# A minibinder against an actinomycete single-stranded DNA-binding protein

The target is a single-stranded DNA-binding protein from Actinomycetota, or possibly one domain of it. Such proteins coat exposed DNA strands during replication and repair.

Target sequence: MRLHGRWQGALERELPSGDRLVTARVVVARPEGGVDALDCAVWPPGLRRRVLAWADGTQVEVAGSLRRRFFRTPAGAASRYEVQVQQIRRAPGPRGRRAATS

The starting binder, 64 residues long: PNEEPLTKREFAKELAKQYPKKFKKAYRKGRKALKRLLRVFLPGMSESEYNEMADIFEDVLKNL

The site comprises two stretches of the target, each with strands flanking a loop. One runs from Arg13 to Leu21 and turns at Pro16 and Ser17. The other runs from Arg68 to Tyr81 and displays Phe70 and Phe71 among several arginines. The binder meets them mainly with its N-terminal loop, its first helix and a later loop around Leu42. All structures and binding effects here are computed rather than measured, so they may be mistaken.

## The first helix and the N-terminal loop

Carrying the binder mutation Phe11 to Trp, the complex is predicted to be more stable than with the starting design. Phe11 lies in the first helix, against target Phe70, Ala77 and Ala78. Tryptophan keeps these contacts and adds a hydrogen bond to the Ala78 backbone, presumably through its ring NH. That seems to outweigh losses elsewhere, including the hydrogen bond from binder Glu10 to target Ser17. Trp11 is carried forward.

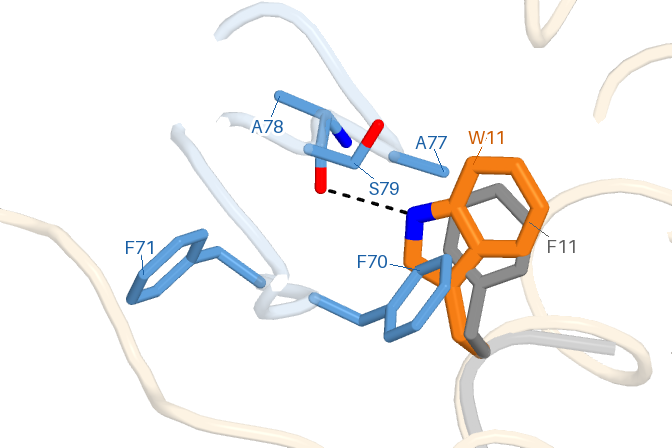
Phe11 to Trp near target Phe70, Ala77 and Ala78, with the old side chain gray, the new one orange and target residues blue. Throughout, dashed lines are the polar contacts of just the one model drawn; some don't hold up in repeat predictions, and the text doesn't count them.

Against the target, the Leu6 to Lys variant is expected to perform far worse than the best design so far. Leu6, in the N-terminal loop, makes a backbone hydrogen bond with target Phe70 and rests against Phe71 and Arg72. With lysine, no reliable binding arrangement emerges. A charge is probably a poor substitute for this hydrophobic contact, so leucine stays.

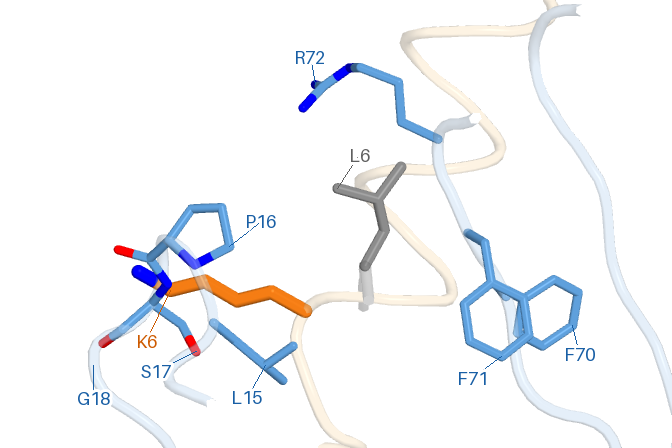
Leu6 to Lys, laid onto the earlier design's pose, beside target Pro16, Phe70, Phe71 and Arg72.

For Glu4 to Gln, the prediction is a large improvement. Glu4, in the same loop, forms a salt bridge and a backbone hydrogen bond with target Arg72. Glutamine gives up the salt bridge but keeps the backbone bond, touches target Pro16 and hydrogen bonds to the backbone of target Glu14. Nearby, binder Pro5 reaches target Leu21, Leu6 reaches Pro16, and Glu10 recovers its bond to Ser17. The amide, which can donate hydrogen bonds, appears to tie the two stretches of the site together. The best design so far now has Gln4 and Trp11.

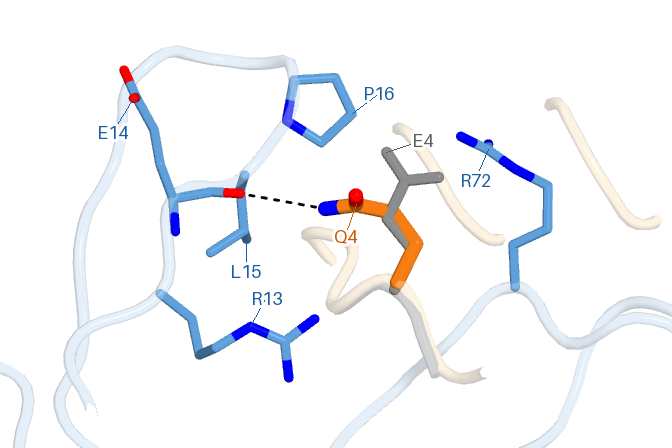
Glu4 to Gln among target Glu14, Pro16 and Arg72.

If Glu10 to Tyr is tested, it should come out far behind the best design so far. Glu10, in the first helix, lies against target Pro16 and Ser17 and hydrogen bonds to the Ser17 backbone. Tyrosine makes no lasting contact, and Gln4 loses its bond to target Glu14. The ring probably cannot replace a carboxylate at this turn.

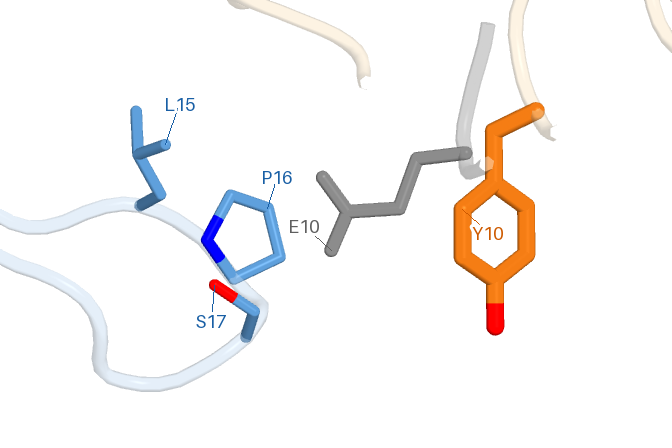
Glu10 to Tyr by target Leu15, Pro16 and Ser17.

With Gln4 to Gly, the modelled complex appears much less stable than that of the best design so far, and the binder's placement becomes uncertain. Glycine has no side chain to reach target Glu14 or Pro16. It could still make the backbone bond to Arg72, but its flexibility may loosen the loop.

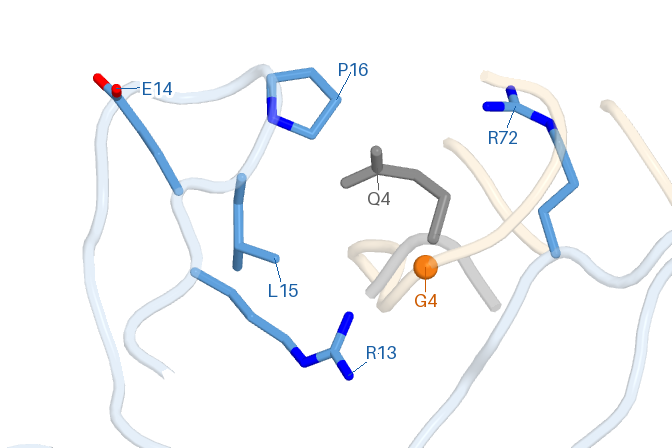
Gln4 to Gly with target Glu14, Pro16 and Arg72.

The variant combining Asn2 to Met and Glu3 to Met is predicted to perform far worse than the best design so far. At the binder's tip, Met2 touches target Pro74 just as asparagine does. Met3 lies against target Phe71, Thr73 and Arg80, but lacks Glu3's salt bridge to Arg80 and backbone hydrogen bond to Arg13. Gln4 also lets go of target Glu14 and Pro16. The lost charge is a plausible cause, though the two mutations cannot be separated.

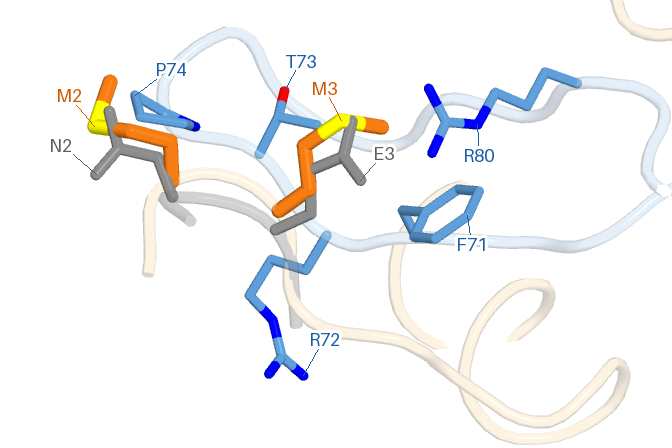
Asn2 to Met and Glu3 to Met near target Phe71, Pro74 and Arg80.

## The helices and the loop leading into them

Taken together, Glu10 to Ala and Glu49 to Ile amount to a large predicted setback. Alanine loses Glu10's hold on target Pro16 and Ser17. Binder Glu49, in the fourth helix, only grazes target Tyr81, and isoleucine makes no steady contact. The tyrosine result points toward position 10, but position 49 may contribute.

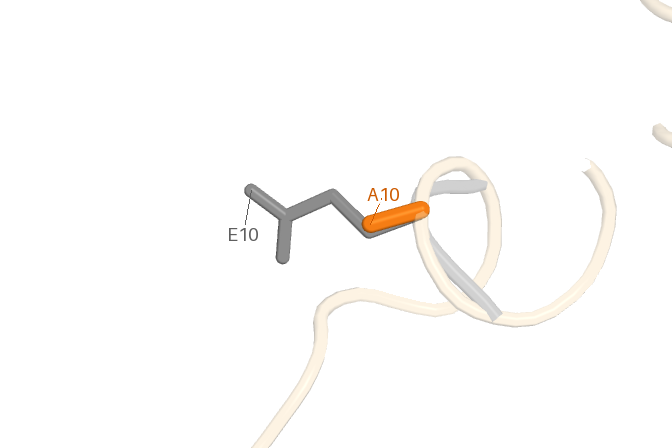
Glu10 to Ala, with the old binder laid onto the new pose and no target residue near enough to draw.

Glu10 to Met, on its own, should fall well behind the best design so far. Methionine has similar reach and still touches target Pro16, but the Ser17 hydrogen bond is gone, as is Gln4's bond to target Glu14. With aromatic, small and flexible hydrophobic replacements all faring poorly, the carboxylate looks like the important feature.

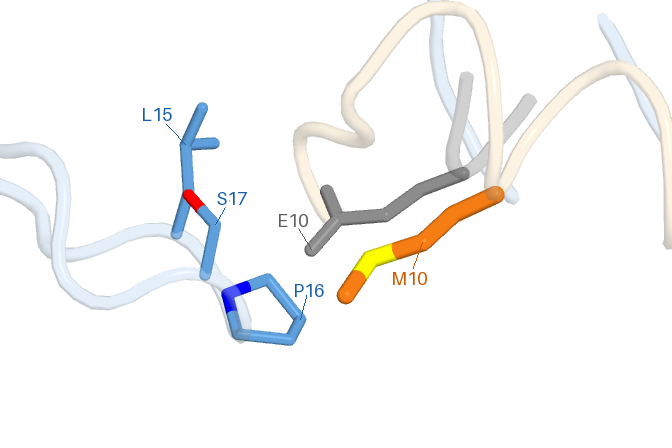
Glu10 to Met beside target Pro16 and Ser17.

Carrying Lys8 to Ile and Glu14 to Gln, both in the binder's first helix, the complex is computed to be far less stable than with the best design so far. Ile8 keeps lysine's contact with target Phe70. Gln14 still touches target Arg72 but loses the salt bridge and the contact with Ala77, and binder Gly44 loses a backbone hydrogen bond to target Tyr81. With position 4 already neutral, Arg72 may need this remaining acid, although Ile8 could share the blame.

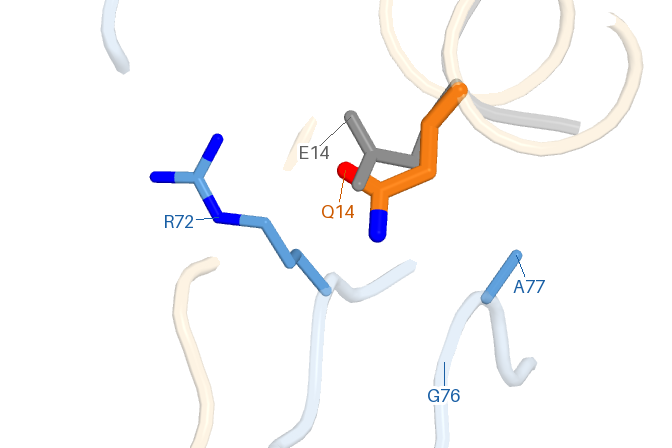
Binder Glu14 to Gln near target Arg72, Gly76 and Ala77.

The Leu6 to Asp variant is expected to perform much worse than the best design so far. Leu6 now sits among target Pro16, Phe71 and Arg72, and with aspartate the binder finds no convincing position. As with lysine, the likely trouble is a charge where nonpolar surface is needed, even with an arginine nearby.

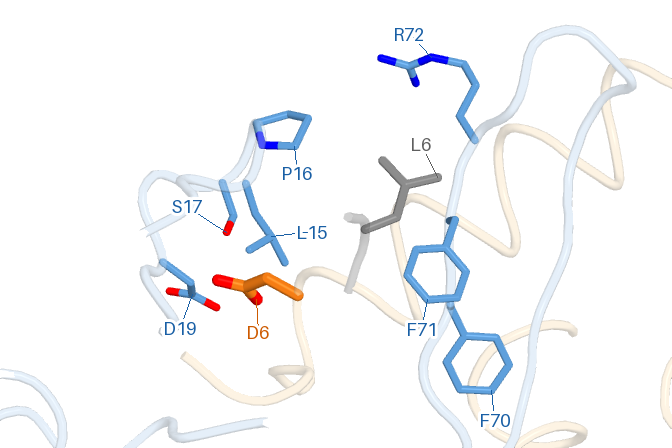
Leu6 to Asp, laid onto the earlier design's pose, among target Pro16, Phe71 and Arg72.

For Glu3 to Phe with Glu49 to Met, the forecast is a major setback. No dependable complex emerges, so there are no new contacts to inspect. Phenylalanine cannot form Glu3's salt bridge to target Arg80, while Glu49 has only its marginal contact with Tyr81 to lose. This echoes Met3, but neither variant tests position 3 alone.

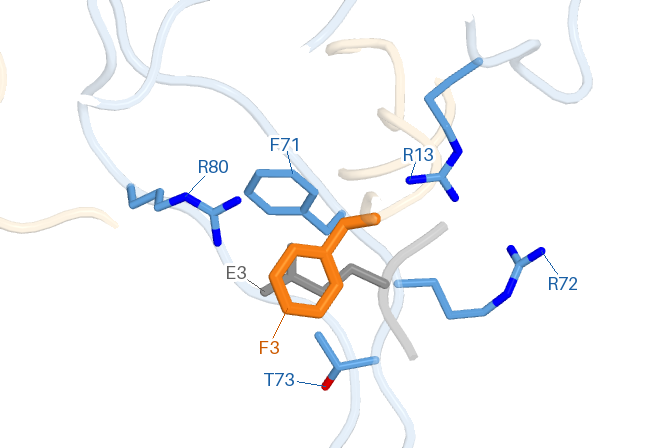
Glu3 to Phe, laid onto the earlier design's pose, near target Arg13, Phe71 and Arg80.

## Around target Arg68, Phe70 and their neighbours

If Leu42 to Lys is tested, it should trail the best design so far by a wide margin. Leu42, in the binder's later loop, leans on target Arg68, and the lysine variant cannot be placed with confidence. Charge repulsion is one possibility, and the loss of a hydrophobic side chain supporting the loop is another.

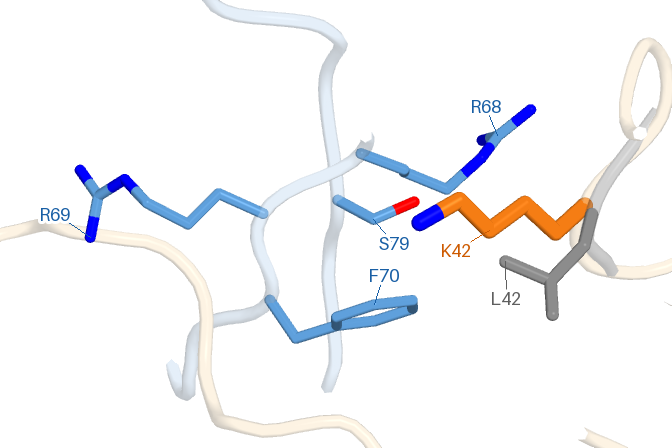
Leu42 to Lys, laid onto the earlier design's pose, beside target Arg68 and Phe70.

With Pro5 to Val, the predicted complex appears far less stable than that of the best design so far. Pro5 nestles against target Arg13, Leu15 and Leu21. Valine keeps Leu15 but otherwise contacts Arg69 and Phe71, while binder residues 3 and 4 lose their hydrogen bonds to target Arg13 and Glu14. Proline's rigid ring probably holds the N-terminal loop in the shape those bonds require.

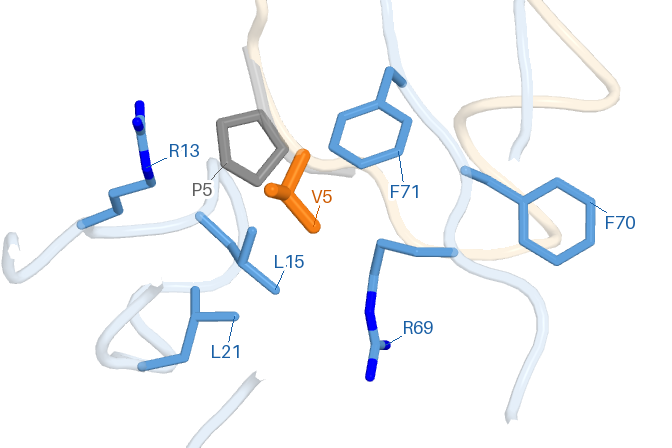
Pro5 to Val among target Arg13, Leu15, Leu21, Arg69 and Phe71.

The Met53 to Gln variant is predicted to perform far worse than the best design so far. Met53, in the fourth helix, rests on target Phe70, which glutamine scarcely reaches. Binder Gln18 also loses contact with target Gly76. A polar amide probably covers the ring less well, though these modest changes hardly explain so large an effect.

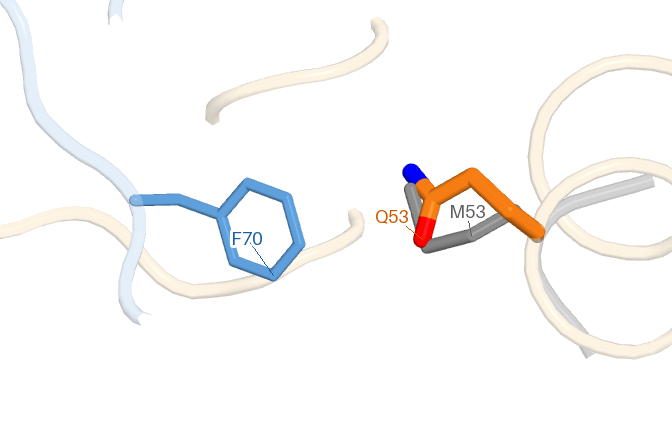
Met53 to Gln beside target Phe70.

Leu6 to Glu combined with Leu42 to Asp is a severe predicted setback. No trustworthy arrangement is found to replace Leu6's contacts with target Pro16, Phe71 and Arg72, or Leu42's with Arg68. Each position has already fared badly with a charge, so either mutation could suffice. Acids evidently do not suit every spot near an arginine.

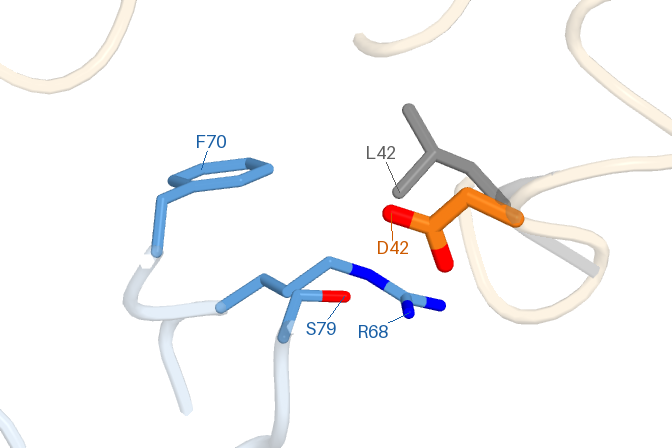
Leu42 to Asp, laid onto the earlier design's pose, near target Arg68 and Phe70.

Asn2 to Asp together with Met45 to Glu should come out ahead of the best design so far. Asp2 keeps the contact with target Pro74. In the later loop, Met45 simply lies against target Arg68, whereas Glu45 forms a salt bridge with it and hydrogen bonds to Tyr81. A few contacts from the first helix, to target Ser17, Gly76 and Ala77, are lost. The new polar bonds are the likelier source of the gain, but Asp2 may also help on this basic surface. Both mutations are kept.

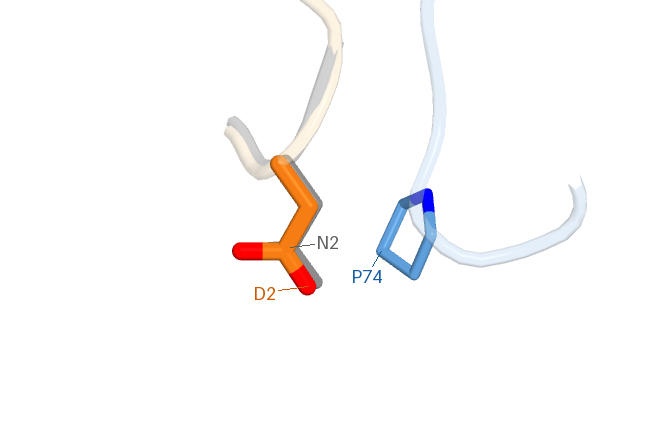
Asn2 to Asp beside target Pro74.

## The interface as a whole

The best design overall carries Asp2, Gln4, Trp11 and Glu45. It is predicted to bind far better than the starting design, with a confidently modelled interface.

Final sequence: PDEQPLTKREWAKELAKQYPKKFKKAYRKGRKALKRLLRVFLPGESESEYNEMADIFEDVLKNL

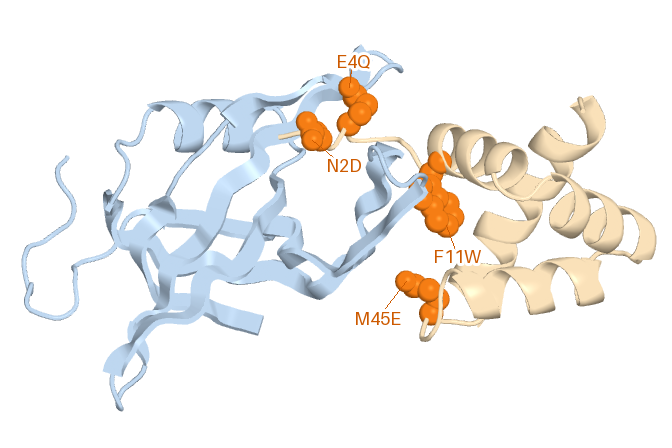
The final complex, with the target pale blue, the binder pale orange and side chains that differ from the start as orange spheres.

The predictions favor an N-terminal loop that spans both stretches of the site, with backbone bonds to target Phe70 and Arg72. That loop does best with an amide at position 4 reaching the backbone of target Glu14, a rigid proline at 5 and a hydrophobic leucine at 6. In the first helix, the favored residues are Glu10, for the target's Ser17 backbone, and Trp11, which covers Phe70 and bonds to Ala78. Leu42 and Met53 are best left hydrophobic.

Acids at binder positions 3, 14 and 45 appear to suit target Arg80, Arg72 and Arg68 respectively, though that evidence comes from paired mutations. The changes to avoid are charges at 6 or 42, glycine at 4, valine at 5, and hydrophobic substitutes for Glu10 or, less certainly, Glu3.